Engineer: The target is a DUF4439 domain-containing protein from Actinacidiphila bryophytorum, possibly just one domain of it: MDVVPLETAYLFLLAAAEDVSTARDGEDTTDWSAADRAIACVRLNDGVLATAAAELGKGRPVRFDNRPAMGGPAGTGVPTPEAFRENLRLVRESTRRLVALVAAMPDDAATTSLRVTLVAHDGESLVDQQITWGRLVHLWVTDHLPPCTARRTAARHP

The starting design is a 64-residue minibinder: VSLLILRVVFRIWLSDDDDEEEVEGIFDAAERYAEENFEGEEREELMRFLRYLRRHWRRYMERR

Predicted structure:
Amino acid sequence: MDVVPLETAYLFLLAAAEDVSTARDGEDTTDWSAADRAIACVRLNDGVLATAAAELGKGRPVRFDNRPAMGGPAGTGVPTPEAFRENLRLVRESTRRLVALVAAMPDDAATTSLRVTLVAHDGESLVDQQITWGRLVHLWVTDHLPPCTARRTAARHP
Amino acid sequence: VSLLILRVVFRIWLSDDDDEEEVEGIFDAAERYAEENFEGEEREELMRFLRYLRRHWRRYMERR
């Protein structure tokens, strides 16, 4: 499948997250709690999409389900610049793997139908329907990742 | 469920939810789009569902 839009959207998101980690000496105003939450959000979202991609690549019935990400970023441990940099490294690696999975898919994989289940934080079902894999990836690129990038940019430059 | 609803859900529920003004703006834009691009029963259903989604999000923010 054409991976360029997906890869480009992740490059912008990761660049925005990286700007958080490059605070200068003596002027570090970084909110490390917000930075840690941003990285956790990317990891959760990568995981949901990567699970769907892996199952589709195996020819299995595919479901997209946001419940693994529904609890939001877990604020575990003390957010430090070192922990953030390590998490950012792990996210870059997981994103590269996701992009490779999608890139390896044949073009006709985009027409494969999958069940999308999206629930609210209280467990209420908001969406439960069939969509194509191509439409899901398109929504990811156009409606999920850009707002994530904008939020990181706004947090960095109040 | 229409593409409009999917777009709203992907923008709000699959990302962190820390900016109340931004999320309200997303709902306002979605309602405007529904008013301009749909008619009759379909528009009424979309508007009802958009108001339901907005209430659900506000309730979550209050409970935290």

Where does it sit?

Analyst: Against target helices bearing L139, W140, D143 and H144, strands bearing L118, L126 and V127, and loops bearing D122, E124 and R151. Every structure and outcome here is a prediction, presumably a reasonable guess, and none is measured.

Engineer: Each step mutates the best binder so far, the incumbent. What does L6A/D16S do?

Analyst: Binder L6, in helix 1, rests on target Q129 and L139; loop residue D16 pairs with target R152. The predicted effect is strongly negative, with no reliable pose. Losing either the hydrophobic bulk or the charge could be responsible.

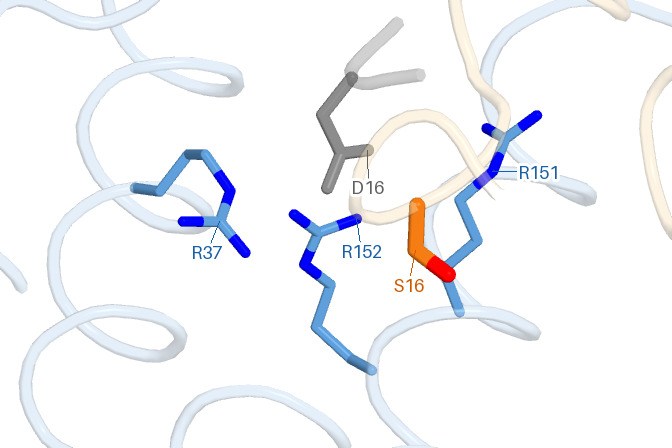
D16S near target R37, R151 and R152, with the old side chain gray, the new one orange and target residues blue. These views use one predicted model apiece and draw its polar contacts as dashes; only those that persist from model to model count as bonds in the text.

Engineer: And V9L/H56K?

Analyst: V9, in helix 1, touches target L118; H56, in helix 3, hydrogen-bonds to target D122 and contacts E124. The calculation favors this pair, making it the incumbent. L9 additionally reaches target L126 and V127, while K56 forms salt bridges with D122 and E124. Fuller hydrophobic packing and complementary charge may both contribute.

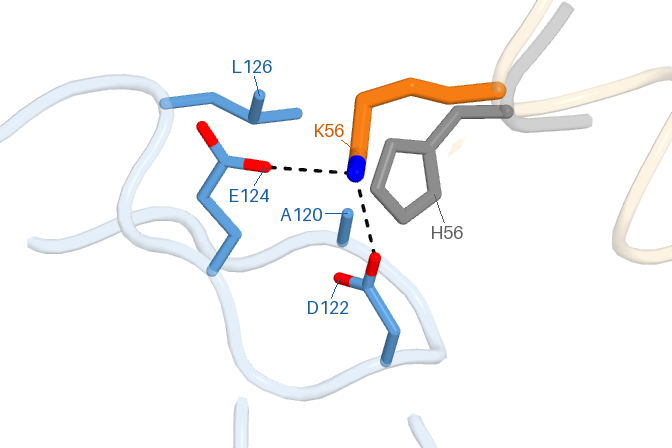
H56K with target A120, D122, E124 and L126.

Engineer: What about R7N/Y60H?

Analyst: R7, in helix 1, makes a salt bridge with target D143, and Y60, in helix 3, leans on target H121. The variant is predicted to bind far worse and cannot be placed confidently. Short, neutral asparagine cannot supply that bridge, a plausible cause.

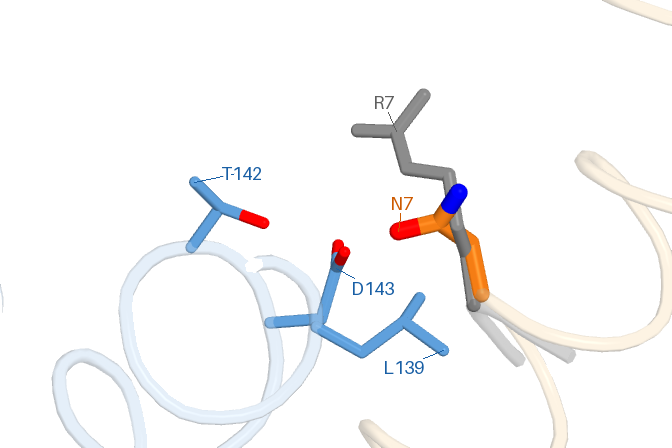
R7N with target L139, T142 and D143.

Engineer: R7W/E22Q?

Analyst: Besides R7's link to target D143, this changes E22 in helix 2, which starts out paired with target R151. The calculation strongly disfavors it, giving no dependable pose. Both replacements are neutral, so lost charge pairing may explain it.

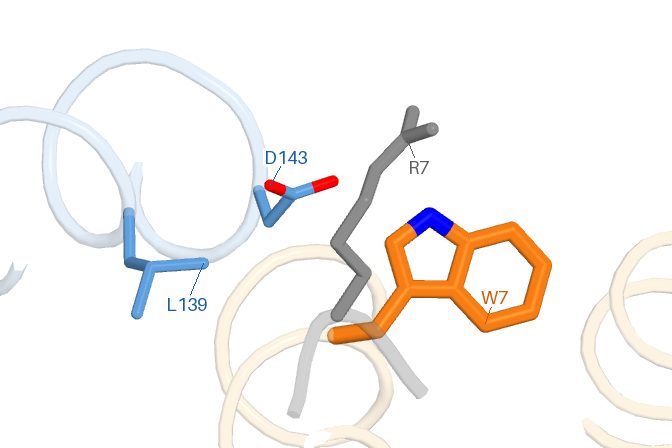
R7W with target L139 and D143.

Engineer: How does F10R/E22M fare?

Analyst: F10, in helix 1, nestles among target L118, L136, L139, W140 and H144; E22 faces target R151. A much weaker binder is expected, its placement uncertain. Burying arginine in that largely hydrophobic pocket is probably costly, though E22 loses its charge too.

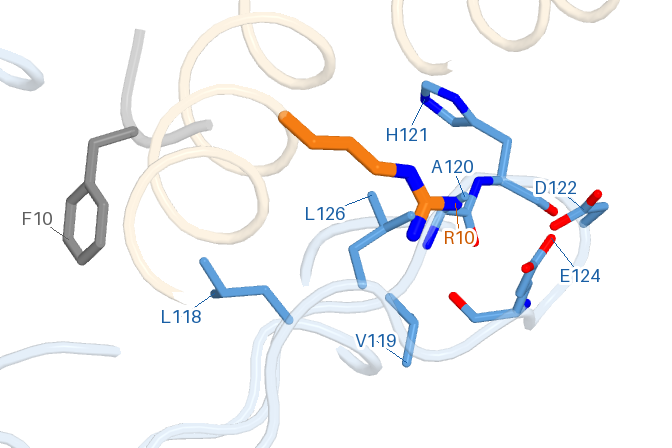
F10R with target L118, A120, H121 and L126.

Engineer: Y52N/L53K?

Analyst: In helix 3, Y52 hydrogen-bonds to target E124 and L53 covers target L126. The predicted effect is heavily negative, and no convincing pose emerges. Asparagine may fall short of E124, and lysine is a poor partner for leucine.

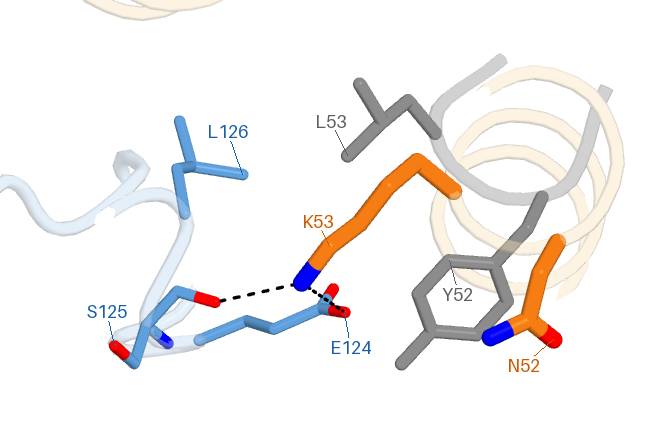
Y52N/L53K with target E124, S125 and L126.

Engineer: What happens with F10Y/K56F?

Analyst: F10 occupies the hydrophobic pocket, and K56 bridges target D122 and E124. Predicted binding is far worse, without a trustworthy pose. The pocket may not accommodate a hydroxyl, and phenylalanine cannot form salt bridges.

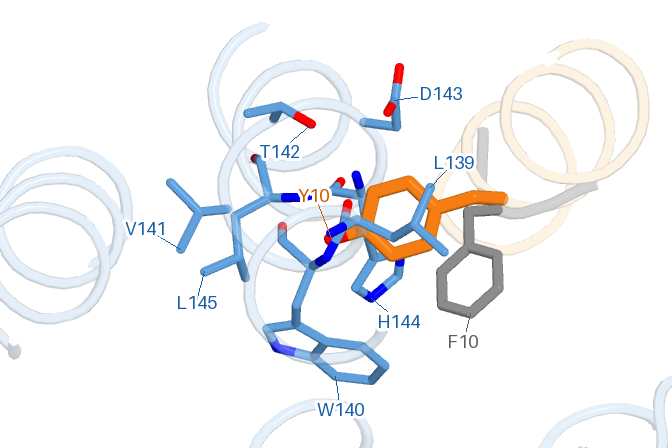
F10Y with target L139, W140, D143 and H144.

Engineer: E22D/L53Y?

Analyst: E22 pairs with target R151, and L53 lies against target L126. This is strongly disfavored by the calculation, which settles on no pose. Charge is preserved, so aspartate's shorter reach or tyrosine's bulk might be the difficulty.

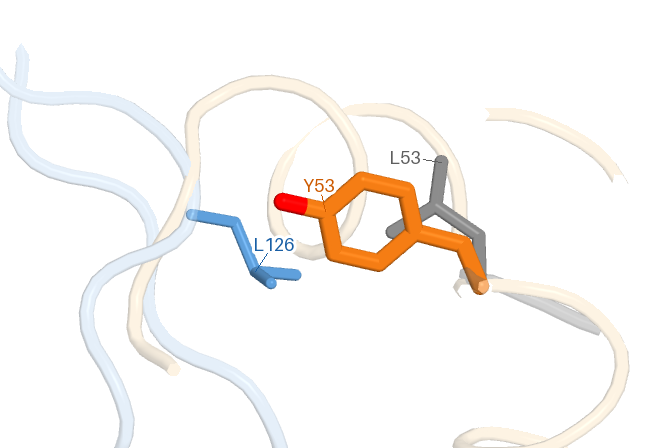
L53Y with target L126.

Engineer: And R7I/L14M?

Analyst: R7 engages target D143, while L14, in helix 1, fits against target F64, N66, W140 and H144. The variant is expected to be a far weaker binder, with no assured placement. Position 7 again loses its charge, which could mask any effect of methionine.

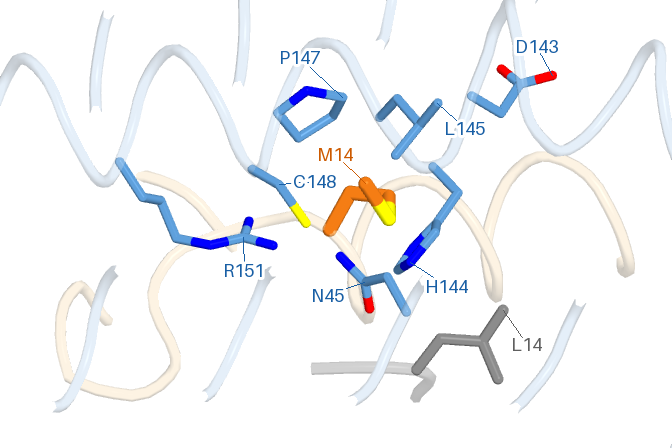
L14M with target N45, D143, H144 and R151.

Engineer: L14V/D17L?

Analyst: L14 has those same neighbors, and loop residue D17 forms a salt bridge with target R151. The predicted effect is sharply negative, leaving the pose unresolved. Either valine's smaller size or the missing acid could account for it.

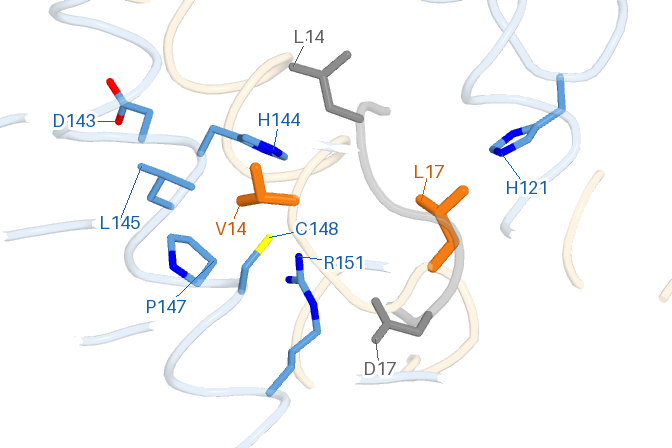
L14V/D17L with target D143, H144, C148 and R151.

Engineer: What of F10Y/D17I?

Analyst: These hold the pocket and target R151, respectively. The design is predicted to bind much worse, again without a credible pose. Tyrosine at 10 and a hydrophobic residue at 17 have each appeared in a disfavored pair, so both are suspect.

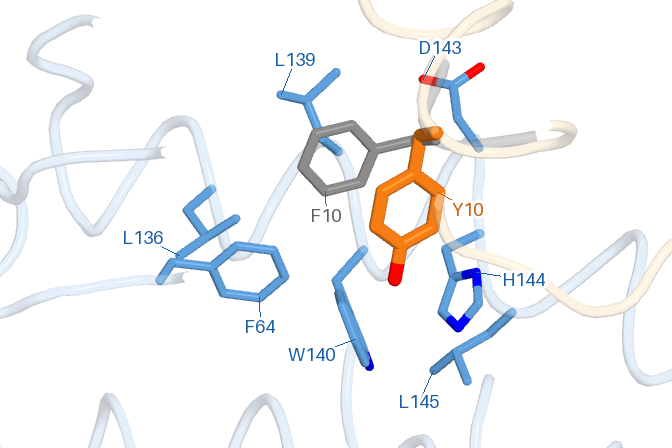
F10Y with target L136, L139, W140 and H144.

Engineer: V1Q/R7A?

Analyst: The terminal V1 touches target V127 and hydrogen-bonds through its backbone to Q129; R7 pairs with target D143. The calculation heavily disfavors the change and offers no firm pose. Glutamine retains a backbone, so suspicion falls more on neutralizing position 7.

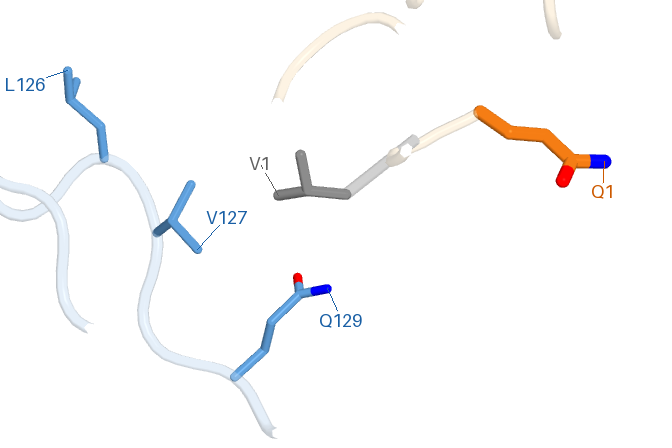
V1Q with target L126, V127 and Q129.

Engineer: How about L6Y/W13M?

Analyst: In helix 1, L6 contacts target V127, I131 and L139; W13 covers target M70, A120, H121 and L126, hydrogen-bonding to H121. A weaker binder is expected. Y6 adds contact with target L118 and a hydrogen bond to Q129, but M13 only grazes tryptophan's former partners. Losing the ring, along with binder E22's salt bridge, may outweigh those gains.

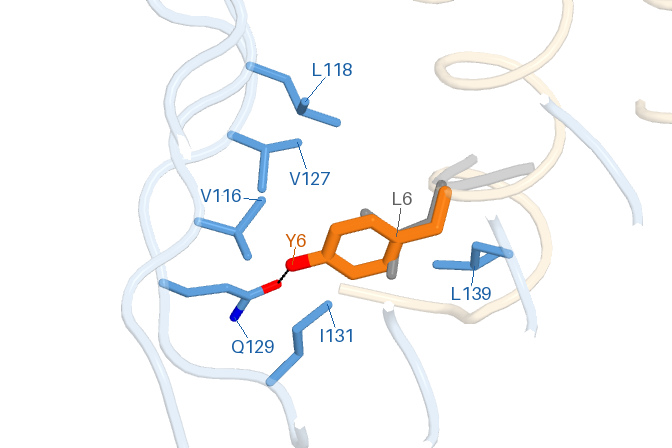
L6Y with target L118, V127, Q129, I131 and L139.

Engineer: R7K/R64M?

Analyst: R7 bridges to target D143, and the binder's terminal R64 has no lasting partner. The predicted effect is positive, so this becomes the incumbent. K7 keeps the bridge, suggesting that charge matters more than arginine's shape, and M64 merely brushes target R37. Binder R11 and D16 gain hydrogen bonds to target D143 and H121, respectively, while some packing elsewhere is lost. Neither mutation can be credited alone.

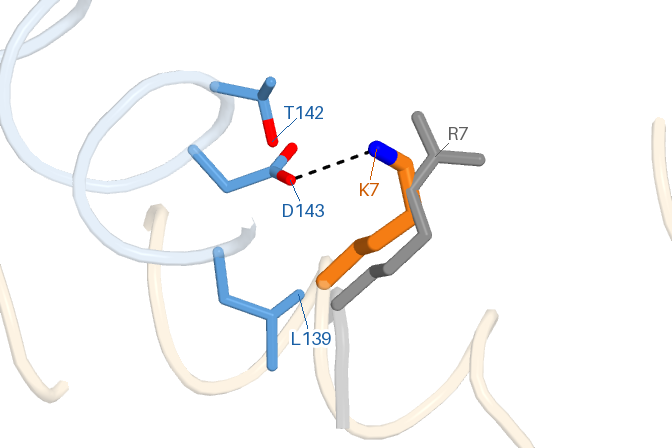
R7K with target L139, T142 and D143.

Engineer: W13F/D18E?

Analyst: W13 now rests on target A120 and L126, and loop residue D18 pairs with target R37. This is predicted to bind better and is carried forward. F13 and E18 keep the same partners, while binder L14 regains target N66 and binder D17 bridges to target R151. A smaller ring and longer acid may let their neighbors settle.

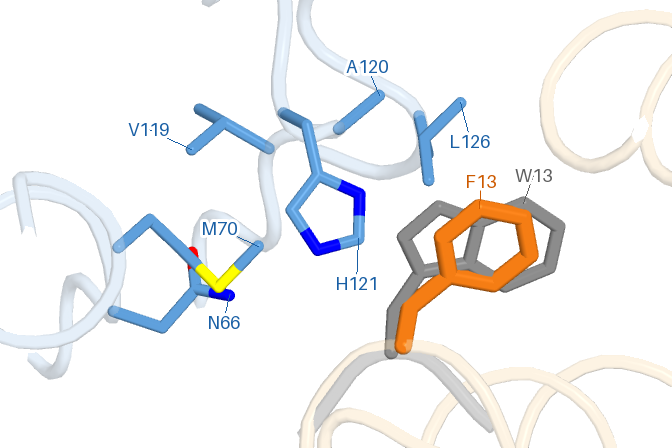
W13F with target M70, A120, H121 and L126.

Engineer: S15T/D17Y?

Analyst: S15, in helix 1, hydrogen-bonds to target H144 and, through its backbone, R151; D17 also pairs with R151. The calculation disfavors the pair. T15 touches target C148 but loses the H144 bonds, and Y17 contacts R151 without a salt bridge. The added packing apparently cannot replace those polar links.

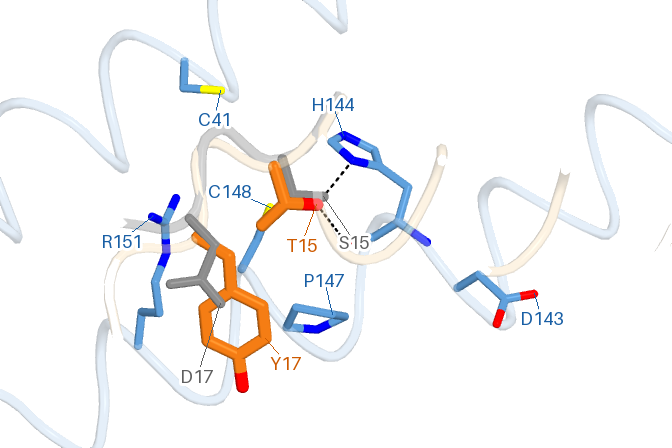
S15T/D17Y with target H144, C148 and R151.

Engineer: L3E/L14V?

Analyst: L3, in helix 1, skims target R135 and L139; L14 lies against target N45, F64, N66, W140 and H144. Predicted binding is essentially unchanged, and the incumbent stays. E3 gains a salt bridge to R135, while V14 keeps the backbone bond to N45 but packs only against target L118 and H144. The effects may cancel. Valine's tolerance here hints that D17L was the earlier problem, though the background differs.

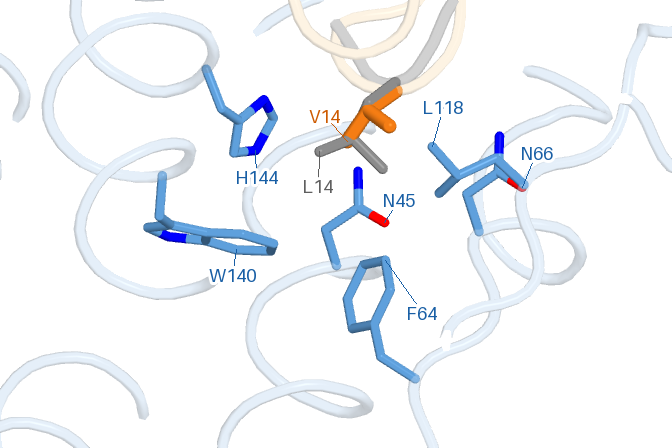
L14V with target N45, F64, L118, W140 and H144.

Engineer: And E18P/R63Q?

Analyst: E18 pairs with target R37, whereas R63, in helix 3, makes no consistent target contact. The predicted effect is negative. P18 scarcely reaches target R151, and Q63 remains unengaged. The lost R37 bridge is a likely cause, perhaps along with proline's constraint on the loop.

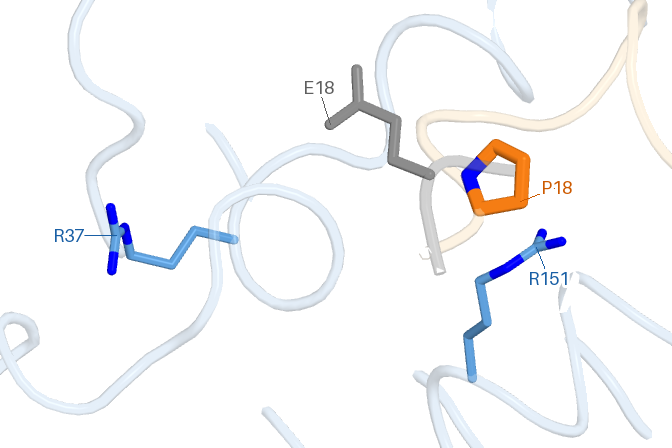
E18P with target R37 and R151.

Engineer: Which design comes out best?

Analyst: The one carrying R7K/V9L/W13F/D18E/H56K/R64M. It has a confidently modelled interface and is predicted to bind far better than the start: VSLLILKVLFRIFLSDDEDEEEVEGIFDAAERYAEENFEGEEREELMRFLRYLRRKWRRYMERM

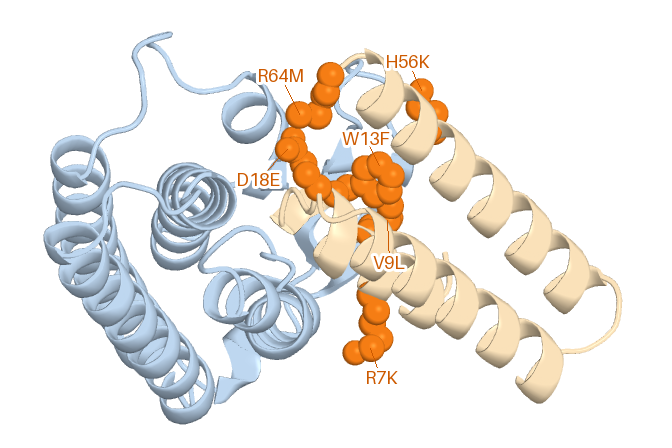
The final complex, with the target pale blue, the binder pale orange and changed side chains as orange spheres.

Engineer: What does this target want from a binder?

Analyst: The predictions favor a hydrophobic face on helix 1, with L6, L9, F10, F13 and L14 covering the target surface around L118, L126, L139 and W140. Helix 3 extends that face with Y52 and L53.

Around it, they favor matched charges: binder K7 and R11 at target D143, binder K56 at target D122 and E124, and the binder's acidic D16, D17 and E18 toward target R37 and R151. Binder S15 supplies a small hydroxyl for target H144.

They argue against neutralizing binder positions 7, 17 or 18, putting polar groups at 10, removing the ring at 13, or placing lysine or tyrosine at 53. Since every mutation comes paired with another, each single-position preference remains an inference.